# Recognizing a strand and a helix on TolA

An exposed strand lying beside a helix posed a double problem for an antibody Fv directed at TolA, a bacterial inner membrane protein involved in cell envelope integrity. Polar backbone groups needed partners to replace water, while the nonpolar side chains among them called for a complementary shape.

TolA sequence: MNRKVYLLAATLLIGCQGNDQQSQKQKQEFRVVNSWANDFINAVMGDFSDINEYAGRSCTIRVHQPKGSHKITGMRVVEGDTRLCIAATKAIQAASDKGVLPLTPGPVGEEFPLDINP

Starting Fv: VH: EVQLVESGGGVVQPGRSLRLSCAASGFTFSSYVMHWVRQAPGKGPEWVAVIYGDGDEKHSADSVKGRFTISRDNSFNTLYLQMNSLGPEDTAVYYCARDKEEDDWFFIPGTFDFWGQGTLVTVSS VL: QSVLTQPPSVSGAPGQRVTISCTGSSSNNLADLYVHWYQQLPGRAPKLLIFDNNKRPSGVPDRFSGSKSGTSASLAITGLQTEDEAYYYCQSLGDSVHRFVFGGGTKVTVL

Structure prediction before any mutation:
Amino acid sequence: MNRKVYLLAATLLIGCQGNDQQSQKQKQEFRVVNSWANDFINAVMGDFSDINEYAGRSCTIRVHQPKGSHKITGMRVVEGDTRLCIAATKAIQAASDKGVLPLTPGPVGEEFPLDINP
Amino acid sequence: EVQLVESGGGVVQPGRSLRLSCAASGFTFSSYVMHWVRQAPGKGPEWVAVIYGDGDEKHSADSVKGRFTISRDNSFNTLYLQMNSLGPEDTAVYYCARDKEEDDWFFIPGTFDFWGQGTLVTVSS
Amino acid sequence: QSVLTQPPSVSGAPGQRVTISCTGSSSNNLADLYVHWYQQLPGRAPKLLIFDNNKRPSGVPDRFSGSKSGTSASLAITGLQTEDEAYYYCQSLGDSVHRFVFGGGTKVTVL
């Protein structure tokens, strides 16, 4: 089963560095952000049982989540299919209300994009 | 006390440009998503464009994309619509419309809670 | 272009009830969408009358009410008065979150 819900924050936050210690730090941060992104998506999917009904559609949502919080404080729908975007904001809000969203890791800012492409 | 006053309409030939203005007062302009909505004679309203409070995010209807540009100046509480390459199909009353207040980051626009009186744009050949 | 369908007109005598329907297309129906209603008096700008299916802004009389059942929304005017003679428009989201679509409007005539 192919899941097409992605977070794009990781590639935009990592700068290029020229030495081996900084290259190893970048690799570790990439792994941390990817692991977090998977955990975030899984938490949201727990409240998104009908996502397969939106196959072929897309939605982009900017999320605000303070450091140290399992809850969001804001969402802004940037673009996408109306039905998918409404369903996605409900699923994100439900995950936030349950406190099941992972804490944001250090490399990720408090505001980040969530791209949903079921 | 909320006021929206549109200006800049008039009669123009096809292919010409106009710039509409909307002066806002009675509310914190920068906290609100703003729209332009037009109404052709004898027709229902048609949404034209939206701009978020910070001015950095904006969208327009497919029928005007590439020709019309929405903008705002929060220091002068003014909304603008730059209309280029006007055609007869653009003839309408143009309204400045306020959306609900943008707060706390949970926001899907589309509730036009206050409308100005409108300004008429006529494109005639 | 309108993607929301309304009857072109309805009429009623003073004191009576009228209803105005609003339906979307098969590809963009109103299920799970908020519907808003606007009143446009002759020569005036539209005014928000009902929002989020059934909520009244401050100052709108309770004889105006909105409802939504499945894929159809409805505006009801009870106790019809001569000043209610106007055009009424429904509005919702289109197929994208930044596409806002209106009905073609319904003229209410008070007999």
């Amino acid at each position: 089963m192919n899941r097409k819900v992605y977070l794009l924050a990781a590639t935009l936050l990592i700068g290029c560095q020229g030495n081996d210690q900084q290259s190893q730090k970048q690799k570790q941060e990439f792994r941390v952000v990817n692991s977090w992104a998977n955990d975030f998506i899984n938490a949201v999917m727990g409240d998104f049982s009908d996502i397969n009904e939106y196959a072929g559609r897309s939605c982009t949502i900017r999320v605000h989540q303070p450091k140290g919080s399992h809850k969001i404080t804001g969402m802004r729908v940037v673009e996408g299919d109306t039905r998918l975007c409404i369903a996605a904001t409900k699923a994100i809000q439900a995950a936030s209300d349950k406190g099941v969203l992972p804490l944001t890791p250090g490399p990720v800012g408090e505001e980040f994009p969530l791209d949903i492409n079921p | 006390e909320v006021q929206l006053v549109e200006s800049g309409g008039g009669v123009v030939q096809p292919g010409r440009s106009l710039r509409l203005s909307c002066a806002a007062s009675g509310f914190t302009f920068s906290s609100y998503v703003m729209h332009w909505v037009r109404q052709a004679p004898g027709k229902g309203p048609e949404w034209v464009a939206v701009i978020y409070g910070d001015g950095d995010e904006k969208h327009s209807a497919d029928s005007v994309k590439g020709r019309f540009t929405i903008s705002r100046d929060n220091s002068f509480n003014t909304l603008y619509l730059q209309m280029n390459s006007l055609g007869p199909e653009d003839t309408a009353v143009y309204y400045c419309a306020r959306d609900k207040e943008e707060d706390d980051w949970f926001f899907i626009p589309g509730t036009f809670d206050f409308w100005g009186q409108g300004t008429l744009v006529t494109v005639s050949s | 272009q309108s993607v929301l369908t309304q009857p072109p007109s309805v009429s009623g005598a003073p004191g009576q009830r009228v209803t105005i329907s609003c339906t979307g297309s098969s590809s963009n129906n109103l299920a799970d969408l908020y519907v808003h209603w606007y009143q446009q008096l002759p020569g005036r700008a539209p005014k928000l009358l009902i929002f989020d299916n059934n909520k009244r802004p401050s100052g709108v009389p309770d004889r105006f009410s909105g409802s939504k059942s499945g894929t159809s929304a409805s505006l009801a005017i009870t106790g019809l008065q001569t000043e209610d003679e106007a055009y009424y428009y429904c509005q919702s989201l289109g197929d994208s979150v930044h596409r806002f679509v209106f009905g073609g409007g319904t003229k209410v005539t008070v007999l």

All structures and binding effects described here came from calculation rather than experiment. A script chose the swaps, making each mutant from the best design so far. Binder residues carry HC (heavy chain) or LC (light chain), unprefixed residues belong to TolA, and numbering is sequential along each chain.

At the start, CDR-H3 lay against the strand from T73 to V77, and acidic HC residues formed salt bridges with R76. CDR-L1 and CDR-L3 met the beginning of the helix at T82 and R83.

## LC L93H

LC L93, in CDR-L3, rested against T82. With histidine there, the mutant was predicted to bind far better and became the best design so far. The ring kept the T82 contact, while LC L33 gained packing against T82 and LC Y34 against I86, although LC N29 lost a hydrogen bond to R83. The flat, compact histidine may have let CDR-L1 settle closer to the helix.

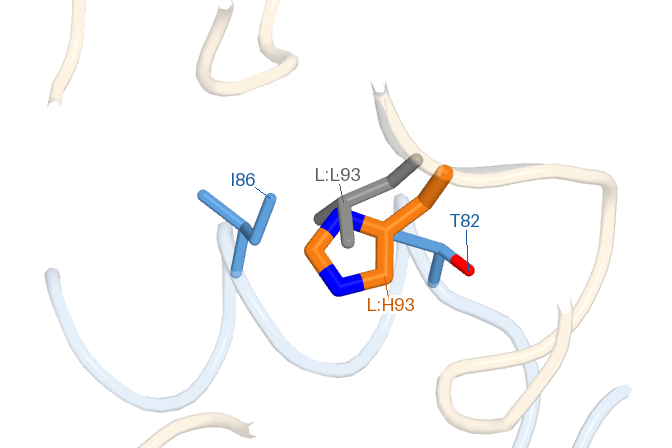
LC L93H beside T82 and I86, with the old side chain gray, the new one orange and TolA residues blue. Dashes in these pictures mark polar contacts in a single prediction; the text follows the consensus of the predictions, so the two can differ.

## LC R99D

LC R99, also in CDR-L3, had no lasting contact with TolA. Reversing its charge was expected to help, and the swap was carried forward. Aspartate made no lasting contact either, but LC D95 gained a backbone hydrogen bond to T82. Meanwhile HC F106 left M75, and HC E57 approached the like-charged E79. These mixed changes did not clearly explain the gain, which may have come from loop shape or overall charge.

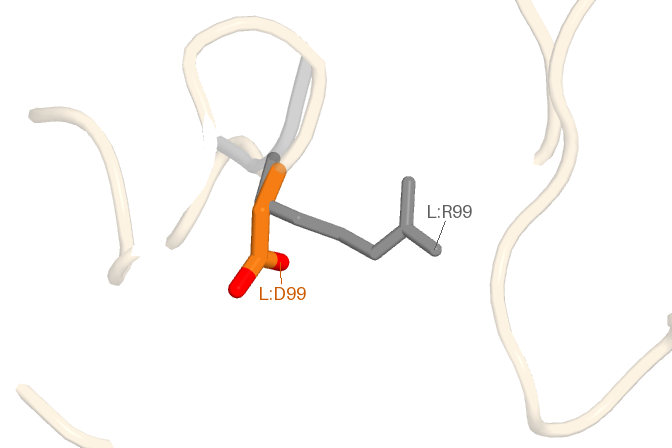
LC R99D, with no TolA residue near enough to be drawn.

## LC H93W

LC H93, lying against T82, was enlarged to tryptophan. This mutant underperformed badly in silico, so histidine stayed. Tryptophan still touched T82, and the contacts offered no explanation. Since histidine also beat leucine, the position seemed to suit a small polar ring more than nonpolar bulk.

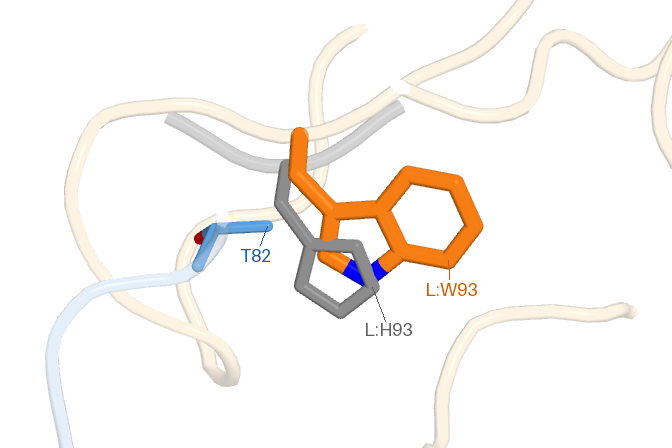
LC H93W next to T82.

## LC D95Q

LC D95 held T82 through backbone hydrogen bonds. Glutamine left predicted binding about the same and was not adopted. The bonds persisted, and HC E57 moved away from E79. Bonding through the main chain probably made the side chain's charge unimportant.

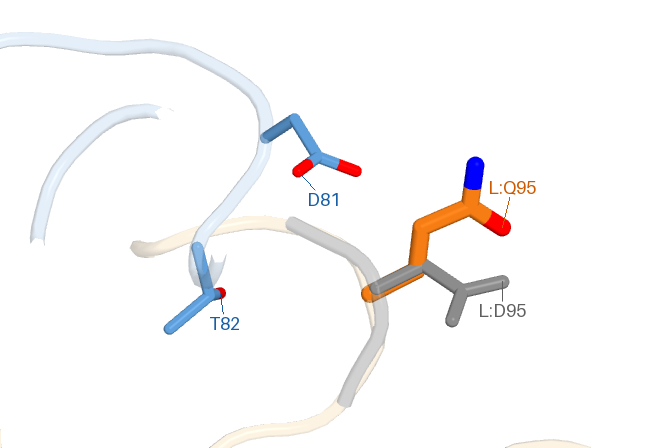
LC D95Q with D81 and T82.

## HC I108E/LC L30Y

HC I108 in CDR-H3 covered V77, whereas LC L30 in CDR-L1 only grazed R83. Swapping them for glutamate and tyrosine was expected to hurt greatly, and both were discarded. Glutamate merely brushed I86, and tyrosine found no steady partner. HC E57 gained a salt bridge to R76, but HC W105 lost its backbone bond to M75 and HC F106 left T89. Placing a charge on a nonpolar patch was a plausible cause, though neither swap was tested alone.

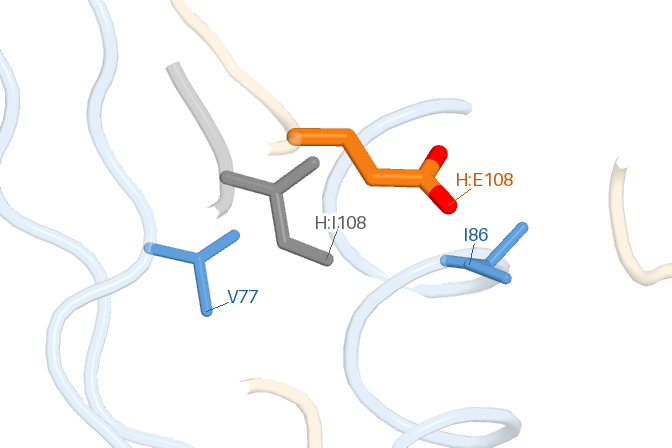
HC I108E near V77 and I86.

## LC V97H

LC V97 in CDR-L3 nestled among V77, E79, T82 and C85, with backbone hydrogen bonds to G80 and T82. The histidine mutant was predicted to bind far worse and was dropped. Its placement on TolA was too uncertain for new contacts to be described. A larger, polar ring probably could not fit the niche that valine occupied.

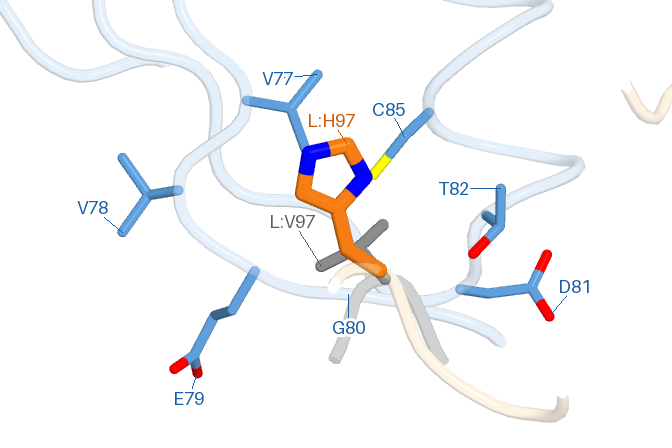
LC V97H with the TolA stretch from V77 to T82, and C85.

## LC S96K

LC S96 made a backbone hydrogen bond to T82. Lysine underperformed in silico, leaving serine in place. That bond survived, but HC F107 lost its packing against R76 and its backbone bond to V77, while HC Y52 reached R76 and HC F106 regained M75. The long, charged side chain may have shifted the Fv at the expense of its pairing with the strand.

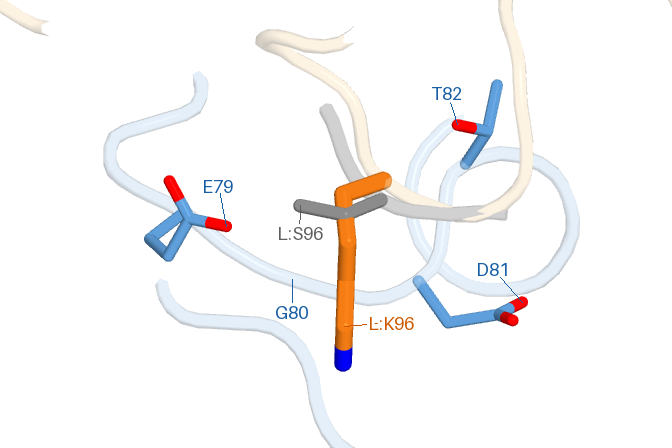
LC S96K alongside E79, G80, D81 and T82.

## LC L33I

LC L33 in CDR-L1 spanned T82 and R83. Its isomer isoleucine was expected to hurt binding and was not kept. The new side chain packed against T82 alone. Branching nearer the backbone apparently cost the reach to R83, even with size and nonpolar character unchanged.

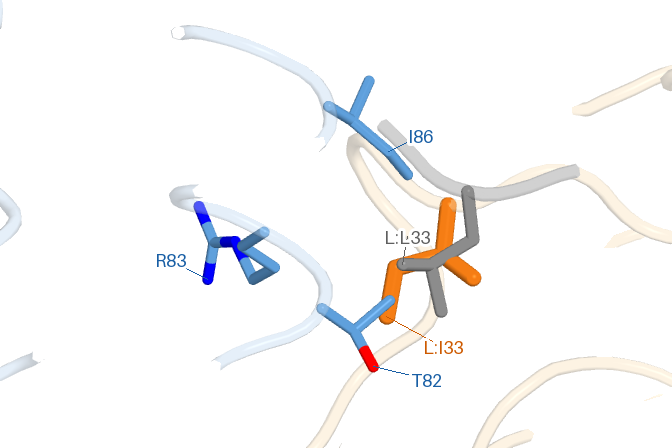
LC L33I facing T82, R83 and I86.

## LC L33F

The same leucine, lying across T82 and R83, was swapped for phenylalanine. Predicted binding was far worse, and leucine remained. The ring touched both residues, yet HC F107 lost its backbone bond to M75 and its contact with R76. Extra bulk against the helix may have displaced CDR-H3 from its seat on the strand.

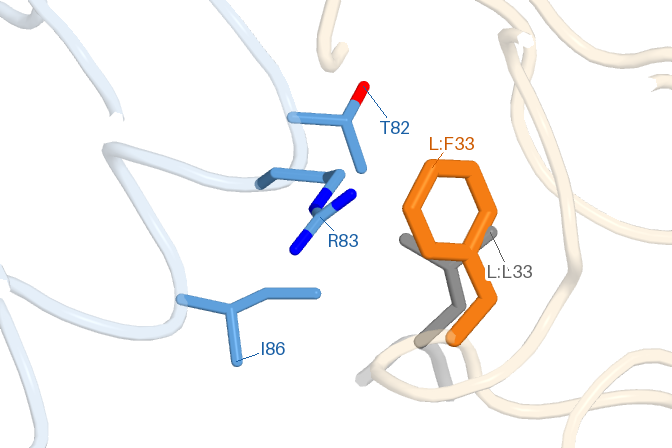
LC L33F with T82, R83 and I86.

## LC Y34L/D95H

LC Y34 leaned on I86, and LC D95 made backbone bonds to T82. With leucine and histidine in their places, the mutant underperformed in silico and was set aside. Histidine preserved the bonds, but leucine made no steady contact. Because glutamine had been tolerated in place of LC D95, uncovering I86 seemed the likelier cause, although a cost from histidine could not be excluded.

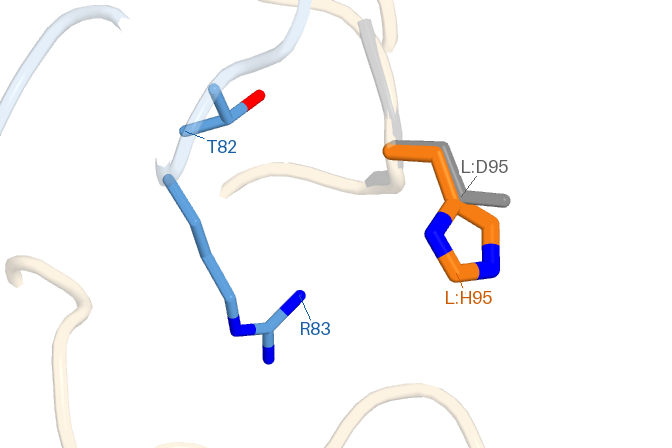
LC D95H beside T82 and R83.

## HC D104Y/F107D

HC D104 skimmed T73 and G74, while HC F107 paired its backbone with M75 and V77 and lay against R76. The double swap was predicted to bind worse and went no further. Tyrosine touched T73 through M75 only lightly. Aspartate hydrogen-bonded to T89 in place of the old strand contacts, and HC W105 lost its backbone bond to M75. Disrupted strand pairing probably explained the decline, but the two swaps' shares were unresolved.

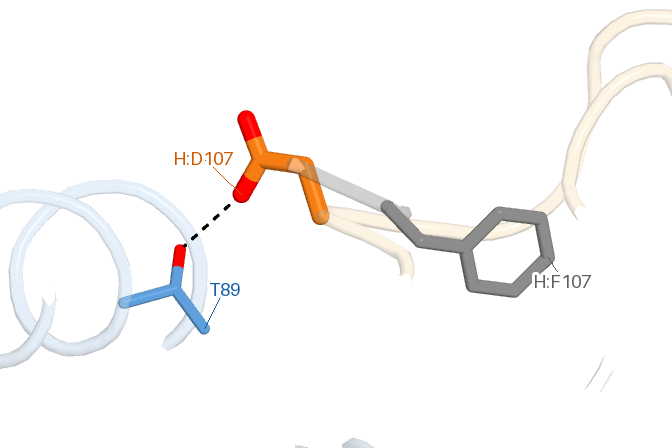
HC F107D near T89, with the old binder laid onto the new pose.

## HC I108N/LC L33Q

Two nonpolar residues became amides: HC I108, which touched V77, and LC L33, which touched T82 and R83. Together the swaps were expected to hurt severely, and neither was retained. Asparagine had no stable contact, and glutamine packed against T82 and I86 but not R83. HC F106 left T89, and HC F107 lost its bond to M75. New polar contacts, from HC E57 to R76 and LC H98 to V78, apparently could not repay the lost packing.

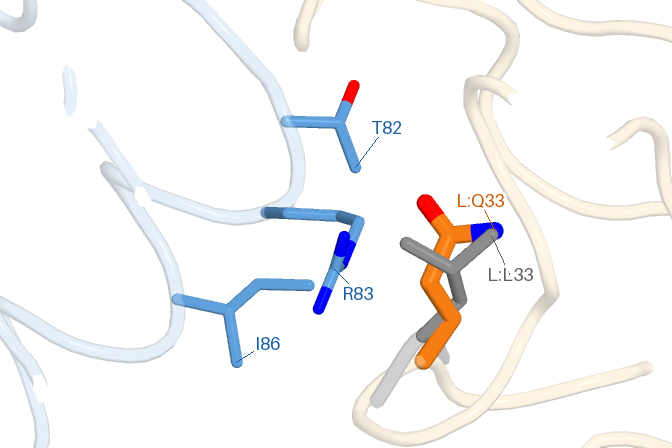
LC L33Q among T82, R83 and I86.

## HC F106L/F107W

HC F106 sat against V77 and T89, and HC F107 lay on R76 with backbone bonds to M75 and V77. The leucine and tryptophan pair outperformed them in silico, making this mutant the best design so far. Leucine packed against M75 and T89, while tryptophan kept the R76 contact and the backbone bonds. Leucine may have fitted better between strand and helix, and the broad indole may have suited arginine's positive charge, but neither swap could be credited alone.

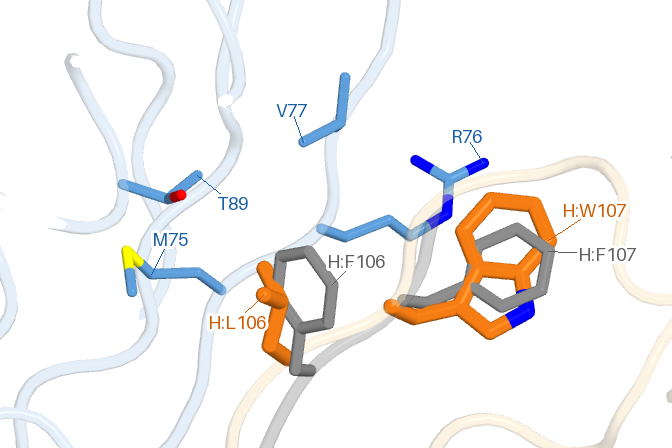
HC F106L/F107W with M75, R76, V77 and T89.

## HC I108W/P109L

HC I108 rested on V77, which HC P109 touched only faintly. Tryptophan and leucine gave far worse predicted binding and were rejected. Tryptophan reached V77, C85 and I86, leucine had no steady contact, and HC D103 gained a salt bridge to R76. However, HC W105 gave up I72 and Q93 while gaining G74. The large ring, the loss of proline's rigidity or both may have distorted the loop despite the wider local packing.

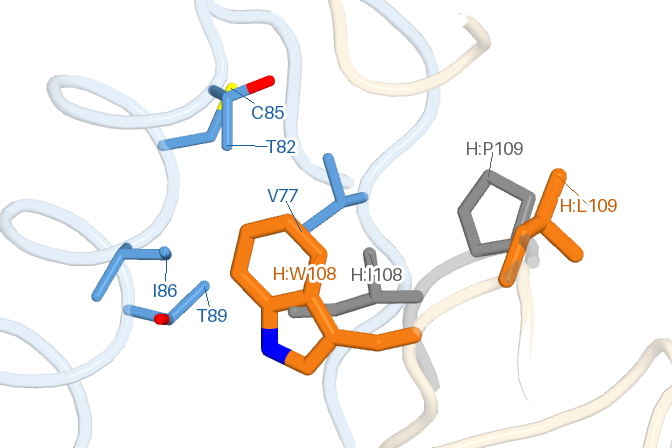
HC I108W/P109L with V77, T82, C85, I86 and T89.

## HC E57S

HC E57 in CDR-H2 lay close to the similarly negative E79. Serine made essentially no difference to predicted binding, so glutamate stayed. The new residue had no lasting contact, and HC W105 gained packing against M75. Any repulsion had presumably been weak, perhaps screened by water.

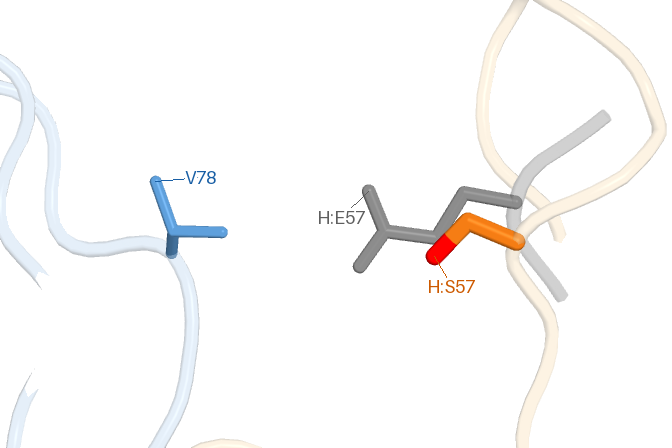
HC E57S near V78.

## HC D104H/LC H98Y

HC D104 brushed T73 and G74, and LC H98 both packed against E79 and hydrogen-bonded to it. This mutant underperformed by a wide margin in silico and was abandoned. Histidine only grazed T73 through M75, while tyrosine traded E79 for a bond to the V77 backbone. HC D54 and HC E57 formed salt bridges with R76, but HC W105 lost I72 and T73. The losses at both ends of the strand probably outweighed those bridges, with either swap possibly responsible.

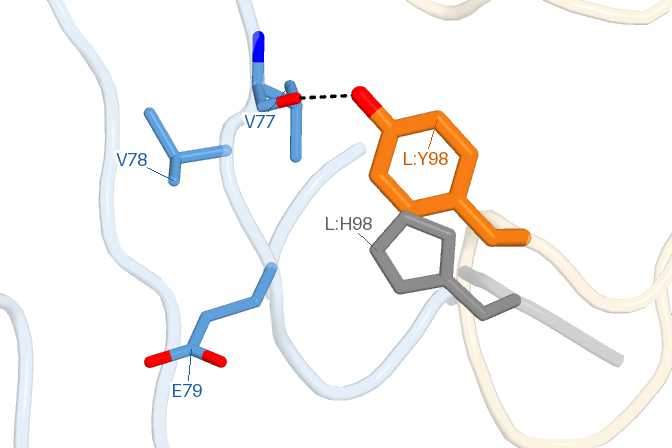
LC H98Y beside V77, V78 and E79.

## The resulting design

The best design overall combined LC L93H/R99D with HC F106L/F107W. It was predicted to bind far better than the starting Fv, and its interface was modelled with confidence.

Final Fv: VH: EVQLVESGGGVVQPGRSLRLSCAASGFTFSSYVMHWVRQAPGKGPEWVAVIYGDGDEKHSADSVKGRFTISRDNSFNTLYLQMNSLGPEDTAVYYCARDKEEDDWLWIPGTFDFWGQGTLVTVSS VL: QSVLTQPPSVSGAPGQRVTISCTGSSSNNLADLYVHWYQQLPGRAPKLLIFDNNKRPSGVPDRFSGSKSGTSASLAITGLQTEDEAYYYCQSHGDSVHDFVFGGGTKVTVL

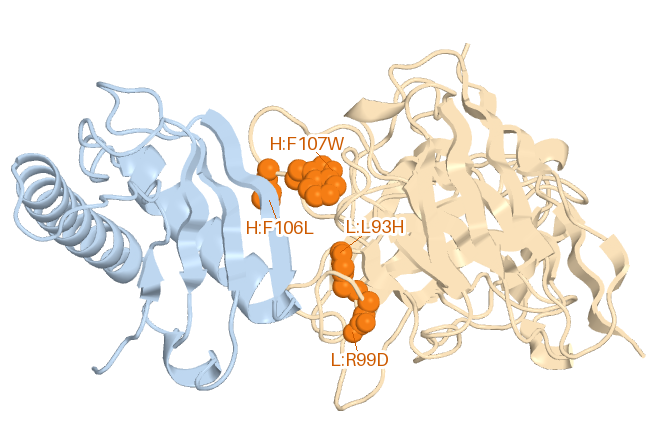
The whole final complex, with TolA pale blue, the binder pale orange and side chains that differ from the start as orange spheres.

## What TolA asked of a binder

Along the strand, the predictions favored backbone pairing of HC W105 and HC W107 with M75, and of HC W107 with V77. Supporting this were leucine at HC 106 against M75 and T89, an aromatic ring at HC 107 against R76, and a medium-sized nonpolar residue at HC 108 over V77. Charged, polar and bulky replacements for HC I108 all fared far worse, though each came with a second swap.

At the helix, they favored CDR-L3 backbone bonds around T82 and closely sized side chains: histidine at LC 93, valine at LC 97 and leucine at LC 33. Serine was preferred to lysine at LC 96, and aspartate to arginine at LC 99. Paired swaps also suggested keeping LC Y34 on I86 and LC H98 on E79, whereas LC 95 and HC 57 each tolerated a neutral polar residue.

The predictions argued against adding bulk at LC 33, LC 93 or LC 97, making nonpolar contacts polar, or giving up packing and strand pairing in exchange for salt bridges to R76.